Fitting a helical minibinder to apolipoprotein D

A surface that mixes hydrophobic and charged groups poses a chemical problem: a binder must cover the greasy side chains without stripping water from charges it cannot pair. Such a site is examined here on apolipoprotein D from Henosepilachna vigintioctopunctata, with a 67-residue minibinder. All structures and binding effects described here are predicted, and none has been measured.

Target sequence: MFKYLALFVVLAHGIQAQKIIIGLCPRVNVQENFDLEKYLGTWYEAEKYSEPFELGGKCMKQVWSGESNGKISVLEQLIKKNSGKVVNGDNTAKFVGNRNEAKLTLDTPGVPFGAPYWILETDYDNYSVVWSCIDTGLLNIRFTWILTRDRHPSESIMKKAYAVYDRYNLIKTFEKTDQDDCPSEF

Starting binder sequence: SEERKRKTKQMVESLQVKVPQMLADLEAAIRADPGVVNDPNWQEALDDWIDAQQMLIIATLVYAGMN

Backbone model:
């Protein structure tokens, strides 16, 4: 009984969620003349598309470091909402094509398919708009993160990030990530 | 690649079995003791079921697109 209700709720939310849309991924451009060295370091998650079932965590950040053999280390850290456990994800990124084109693939251990990681725009010192869109035939799955160097970015920085979505007529309905009361070394 | 397709199919098939079992275990624990919802171990299991459910949805859709 409950397994069918849970599956139905998941399918209904997945079909109607902003992140799963009928049609193809939208046409977008990525950051011109991308400079990986300037991108390295810590990025905090400010906002993202809403997810069903209140997924995700608090204090989420990505640490971009070191390129070796064409792979970039991307450490994802967060605190799970229900358990309060610290999660560390050791991911890798690689360029899809030319290194000055901000199109990367992010590989997560234990996941047999890579995720697109397109940096639509970054000023390196304040914000980065990350877009990940997967075509699945009739539907596309959209993920996006507004990443910031400060856990609590100014309104002016967030307005620059939002303008990227206006440029491509992308949905601007975001969930704010909880960046309060994060551990001092986190 | 055909290897990525095969591994993705294997993940979908594994999650199709695992996700309902995880939910059943969460519910059985509540029936045995409604206060279990405050237990950190139960809360971790809830987080795991949520993550597995999302992965099942994404992997199923990705696999469908590999046709």
């Amino acid at each position: 009984m409950f397994k069918y209700l849970a599956l139905f709720v998941v399918l209904a939310h997945g079909i109607q969620a902003q992140k799963i849309i009928i049609g193809l991924c939208p046409r977008v451009n990525v950051q011109e003349n991308f400079d990986l060295e300037k991108y390295l370091g810590t990025w905090y998650e400010a906002e993202k598309y809403s997810e069903p079932f209140e997924l995700g965590g608090k204090c989420m950040k990505q640490v971009w470091s070191g390129e070796s053999n064409g792979k970039i280390s991307v450490l994802e850290q967060l605190i799970k909402k229900n358990s309060g456990k610290v999660v560390n994800g050791d991911n890798t990124a690689k360029f899809v094509g030319n290194r000055n084109e901000a199109k990367l693939t992010l590989d997560t251990p234990g996941v047999p398919f890579g995720a697109p990681y397109w940096i639509l725009e970054t000023d390196y010192d304040n914000y980065s708009v990350v877009w990940s869109c997967i075509d699945t035939g009739l539907l596309n799955i959209r993920f996006t993160w507004i990443l910031t160097r400060d856990r609590h970015p100014s309104e002016s920085i967030m307005k620059k990030a939002y303008a990227v979505y206006d440029r491509y007529n992308l949905i601007k309905t975001f969930e704010k990530t909880d960046q309060d009361d994060c551990p001092s070394e986190f | 690649s055909e290897e990525r397709k095969r591994k993705t199919k294997q993940m979908v098939e594994s999650l199709q079995v695992k996700v309902p079992q995880m939910l059943a275990d969460l519910e059985a624990a509540i029936r045995a003791d409604p206060g279990v919802v405050n237990d950190p171990n139960w809360q971790e299991a809830l987080d795991d079921w949520i993550d597995a459910q999302q992965m099942l949805i994404i992997a199923t859709l990705v696999y469908a697109g590999m046709n």

Mutations are always in the binder. Each candidate is made from the current lead and compared with it, beginning with the starting design.

1. Ile50Ser/Ala59Gln makes two positions in helix 3 polar. The starting design cannot be placed reliably on the target, so the old contacts are unknown. The pair is predicted to impair binding and is dropped. Its placement is also uncertain. Lost hydrophobic surface could be responsible, but neither mutation can be blamed alone.

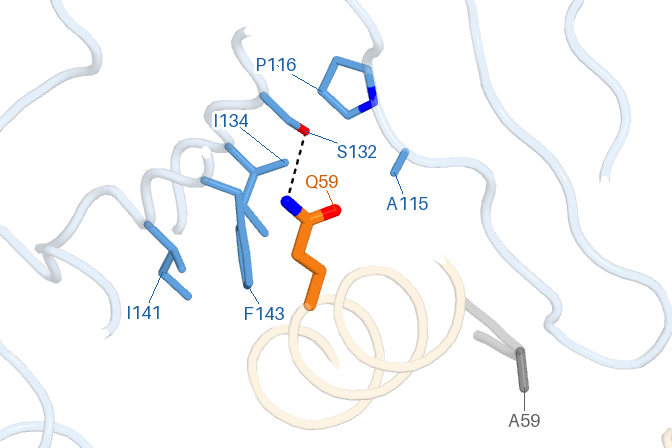
Ala59Gln near target Ile134, Ile141 and Phe143, with the old binder overlaid on the new pose, the old side chain gray, the new one orange and target residues blue. In every panel, a dashed line is a polar contact in that particular model; the text goes by what most predictions agree on, which may be fewer bonds.

2. Ala64Phe puts an aromatic ring near the end of helix 3, where alanine has no assignable partner. Binding is expected to stay about the same, and the current lead stands. No dependable binding mode emerges to show whether the ring reaches the target.

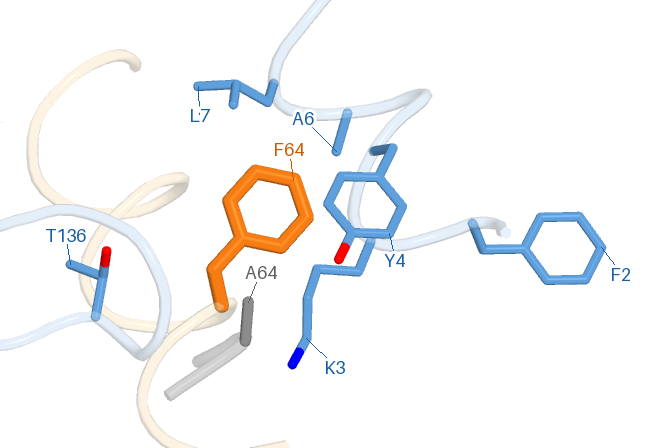
Ala64Phe with target Phe2, Tyr4 and Leu7.

3. Leu23Val shortens a helix 1 side chain whose contacts are likewise unknown. The mutation is expected to hurt, so leucine stays. There are no trustworthy contacts to explain this, although β-branched valine generally suits a helix less well and might weaken the binder's fold.

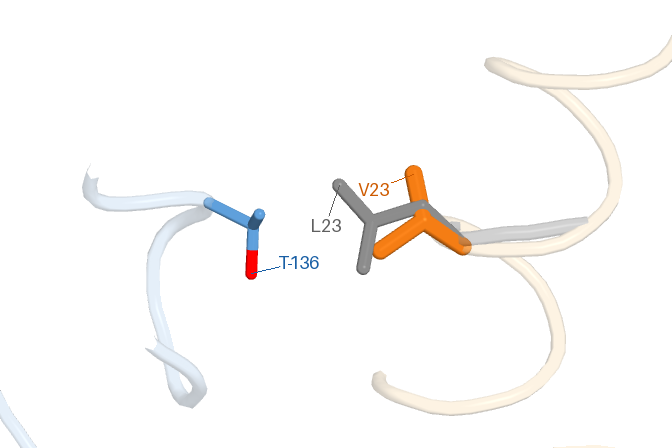
Leu23Val near target Thr136, with the old binder overlaid on the new pose.

4. Gln54Asp replaces a neutral amide in helix 3, with no established partner, by a shorter acid. Predicted binding is essentially unchanged, and the mutation is not kept. The complex remains too uncertain to tell what the charge faces.

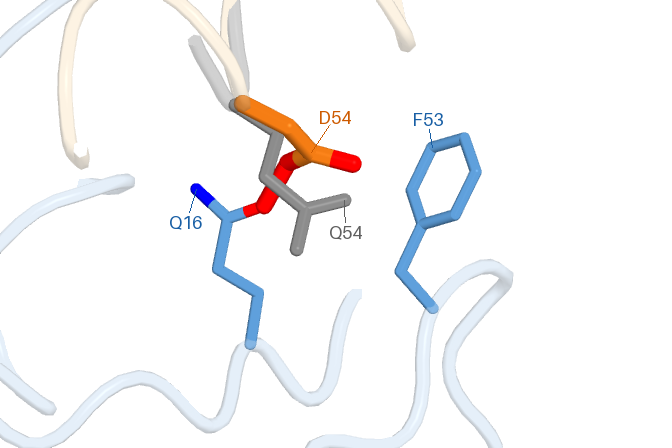
Gln54Asp near target Gln16 and Phe53, with the old binder overlaid on the new pose.

5. Gln54Glu/Ile57Tyr alters neighboring turns of helix 3, again without known contacts for the old residues. The pair is expected to make little difference and is set aside. Glu54 lies against target Ile15, and Tyr57 against target Gly14 and Leu55. Acquiring definable contacts evidently need not mean stronger predicted binding.

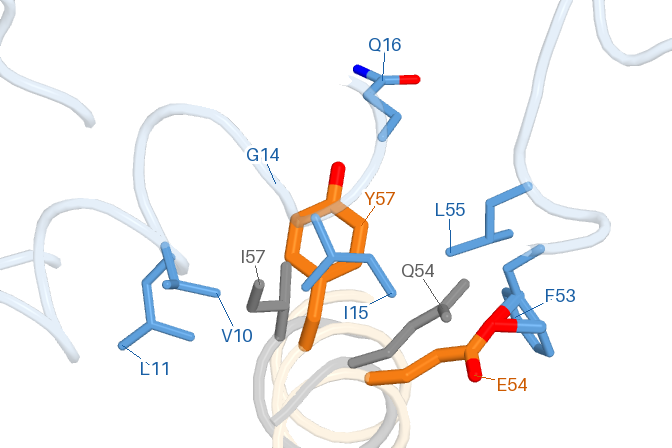
Gln54Glu/Ile57Tyr near target Gly14, Ile15 and Leu55, with the old binder overlaid on the new pose.

6. Asp51Ser/Gln54Ser/Val62Leu trims two polar side chains and enlarges a hydrophobic one in helix 3, all with unresolved partners. No appreciable effect on binding is predicted, leaving the starting design as the current lead. The placement is still unreliable, and opposing effects could be hidden in the combination.

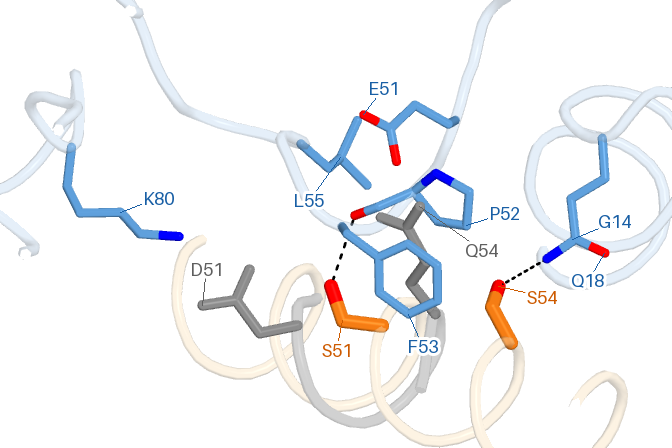
Asp51Ser/Gln54Ser with target Pro52, Phe53, Leu55 and Lys80.

7. Met11Tyr exchanges a flexible helix 1 side chain, its contacts undetermined, for an aromatic one. This is predicted to improve binding, and the candidate becomes the current lead. Tyr11 rests on Pro112 and Phe113 in a target loop, and the binder now has a defined position. A flat ring pairs well with both proline and phenylalanine, so it probably provides an anchor.

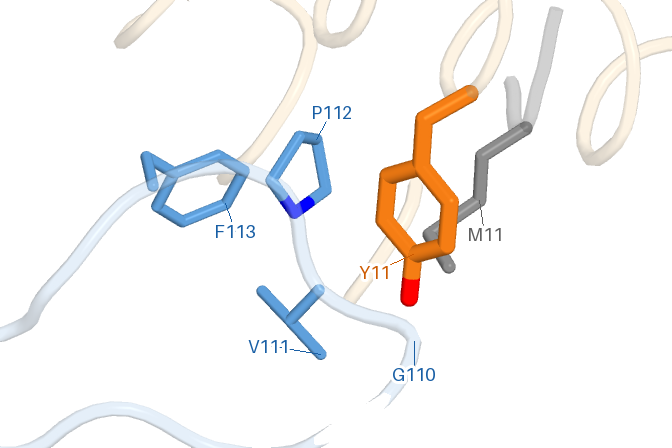
Met11Tyr beside the target loop from Gly110 to Phe113.

8. Glu27Ile/Val62Ile changes a helix 1 residue that touches target Phe2 and a helix 3 residue that touches target Phe113. Binding is expected to hold level, and neither mutation is retained. Ile27 has no lasting partner, while Ile62 keeps target Phe113 and adds target Ile134. Binder Ile58 also loses target Phe113, so gains and losses may cancel.

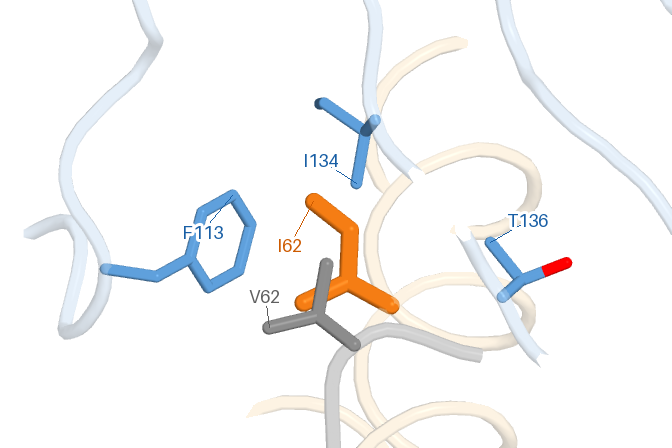
Val62Ile with target Phe113, Ile134 and Thr136.

9. Glu27Asn alone removes the helix 1 acid that lies against target Phe2. It is predicted neither to help nor to hurt, and the current lead is unchanged. Asn27 makes no persistent target contact, suggesting that the original one contributes little.

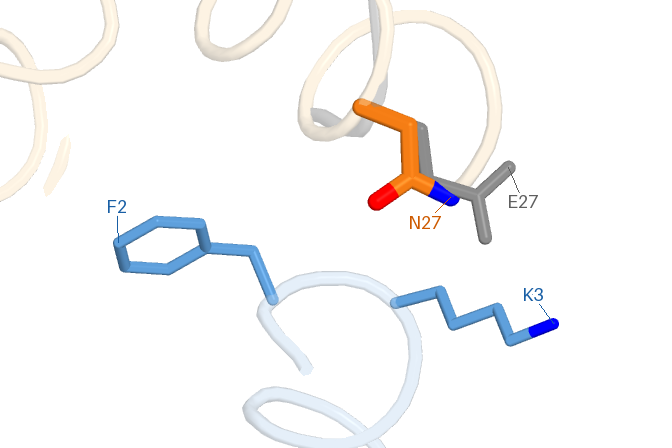
Glu27Asn with target Phe2 and Lys3.

10. Tyr11Phe removes the hydroxyl from the helix 1 ring that sits on target Pro112 and Phe113. Predicted binding is about the same, and tyrosine stays. Phenylalanine keeps both contacts, which implies that the ring does the work and the hydroxyl is dispensable.

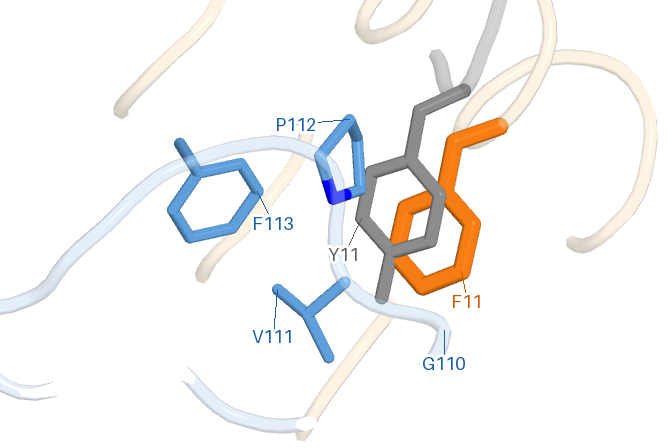
Tyr11Phe with target Pro112 and Phe113.

11. Glu44Leu replaces a helix 3 carboxylate that hydrogen-bonds to target Ser83 and forms a salt bridge with target Lys85. The change is predicted to diminish binding and is discarded. The binder no longer settles into a reliable position. Leucine can make neither polar interaction, which probably accounts for the loss.

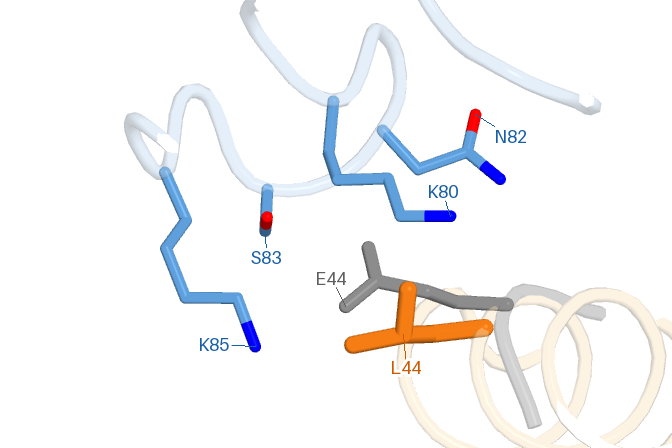
Glu44Leu near target Lys80, Asn82, Ser83 and Lys85, with the variant overlaid on the earlier design's pose.

12. Arg4Lys/Asp51Ala changes a helix 1 residue that grazes target Pro112 and Phe113, and a helix 3 acid that presses against target Phe53. The pair is expected to help and is carried forward. Lys4 only brushes target Pro112, and Ala51 stays on target Phe53. Elsewhere, binder Gln43 gains a hydrogen bond to target Asn82, and binder Ile50 reaches target Pro52. Removing a charge from a hydrophobic surface is a plausible cause, as is alanine's preference for helices, but neither mutation is tested alone.

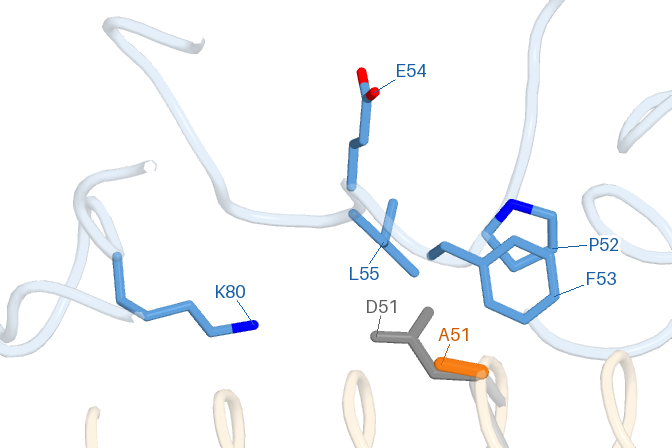
Asp51Ala with target Pro52, Phe53, Glu54 and Leu55.

13. Leu46Tyr/Leu61Ile alters two helix 3 leucines, the first without a regular partner and the second touching target Thr136 and Ile141. Little change in binding is expected, so both leucines remain. Tyr46 skims target Val9 and His13, while Ile61 adds target Leu139 to the existing contacts. Binder Ile58 loses target Phe143, perhaps offsetting that gain.

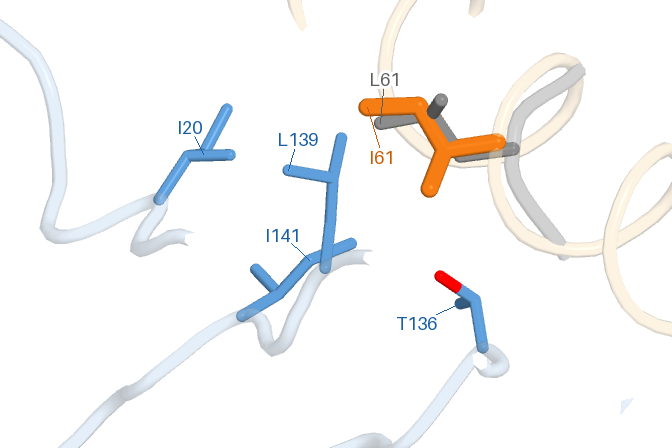
Leu61Ile with target Ile20, Thr136, Leu139 and Ile141.

14. Glu44Asp shortens the helix 3 acid that lies against target Lys80, hydrogen-bonds to target Ser83 and pairs with target Lys85. The predicted effect is neutral, and the current lead stands. Asp44 loses the salt bridge but keeps the other two contacts and adds a hydrogen bond to target Asn82. Among other shifts, binder Asn41 bonds to target Lys85, while binder Ile50 and Ala51 lose target Pro52 and Phe53, respectively. The rearranged polar network seems to compensate for what is lost.

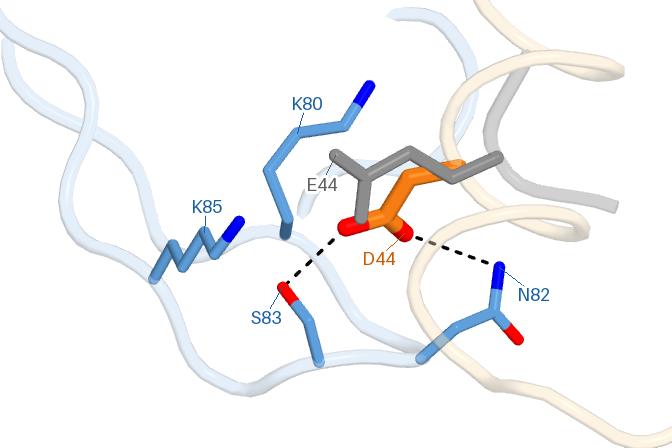
Glu44Asp with target Lys80, Asn82, Ser83 and Lys85.

15. Glu27Leu/Glu44Asp/Ile50Glu spans helices 1 and 3. In the current lead, Glu27 has no consistent partner, Glu44 engages target Lys80, Ser83 and Lys85, and Ile50 sits among target Val9, His13, Pro52 and Leu55. The combination is predicted to impair binding severely and is rejected. No credible placement survives. A charge in Ile50's largely hydrophobic surroundings could be costly, but the contacts cannot establish which mutation is responsible.

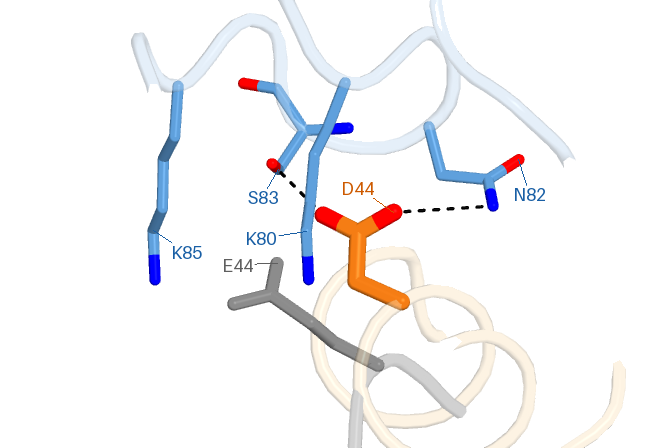
Glu44Asp shown with target Lys80, Asn82, Ser83 and Lys85.

16. Glu44Asp/Leu46Arg/Ile50Glu lies wholly in helix 3. Glu44 and Ile50 begin with the contacts just described, and Leu46 has no stable target contact. This set is predicted to boost binding and becomes the current lead. Asp44 touches target Lys80 and hydrogen-bonds to target Asn82 and Ser83, while binder Pro40 gains target Ser83 and binder Asn41 bonds to target Lys85. Arg46 only grazes target Asn82, and Glu50 only grazes target Leu55. These contacts do not explain the gain, since Glu44Asp alone builds much the same network without benefit. Arg46 might stabilize the helix by pairing with Glu50 one turn away. Candidate 15 lacks that possibility, although it also differs at position 27.

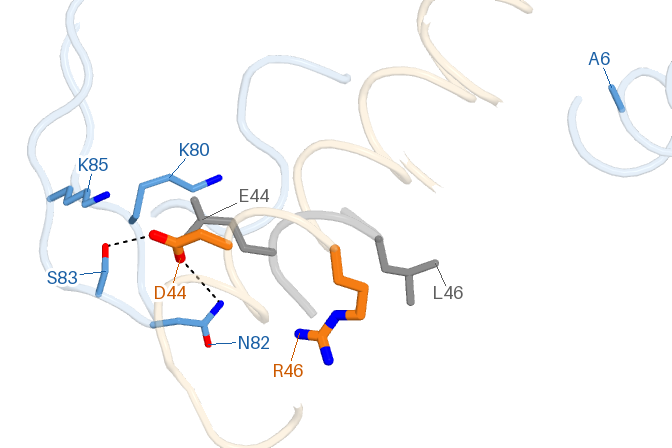
Glu44Asp/Leu46Arg with target Lys80, Asn82, Ser83 and Lys85.

The best design overall is candidate 16, which carries Arg4Lys/Met11Tyr/Glu44Asp/Leu46Arg/Ile50Glu/Asp51Ala. It is predicted to bind far better than the starting design, and its interface is modelled with confidence.

Final binder sequence: SEEKKRKTKQYVESLQVKVPQMLADLEAAIRADPGVVNDPNWQDARDDWEAAQQMLIIATLVYAGMN

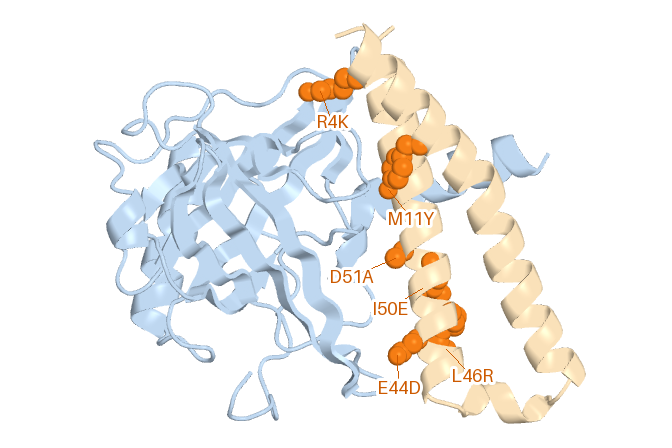
The whole final complex, with the target pale blue, the binder pale orange and side chains that differ from the start as orange spheres.

For this target, the predictions favor an aromatic ring at binder position 11, either tyrosine or phenylalanine, against target Pro112 and Phe113. Along helix 3, the modelled interface uses a mostly nonpolar face. Binder Ala51 and Met55 together cover target Pro52, Phe53 and Leu55, and binder Ile57 meets target Val10. Binder Ile58, Ala59, Leu61 and Val62 extend the face over target Ile20, Phe113, Ile134, Ile141 and Phe143. A small uncharged residue appears to suit position 51, though that evidence comes from combined mutations.

At the start of helix 3, the predictions favor polar side chains. Position 44 accepts either acid, and binder Asn41, Asp47 and Asp48 engage target Lys85, Asn82 and Lys80, respectively. The predictions argue against leucine at 44, valine at 23 and the Ser50/Gln59 pair, and they support Glu50 only in the company of Asp44 and Arg46. Extra bulk at 62 or 64 brings no predicted advantage in the candidates tried.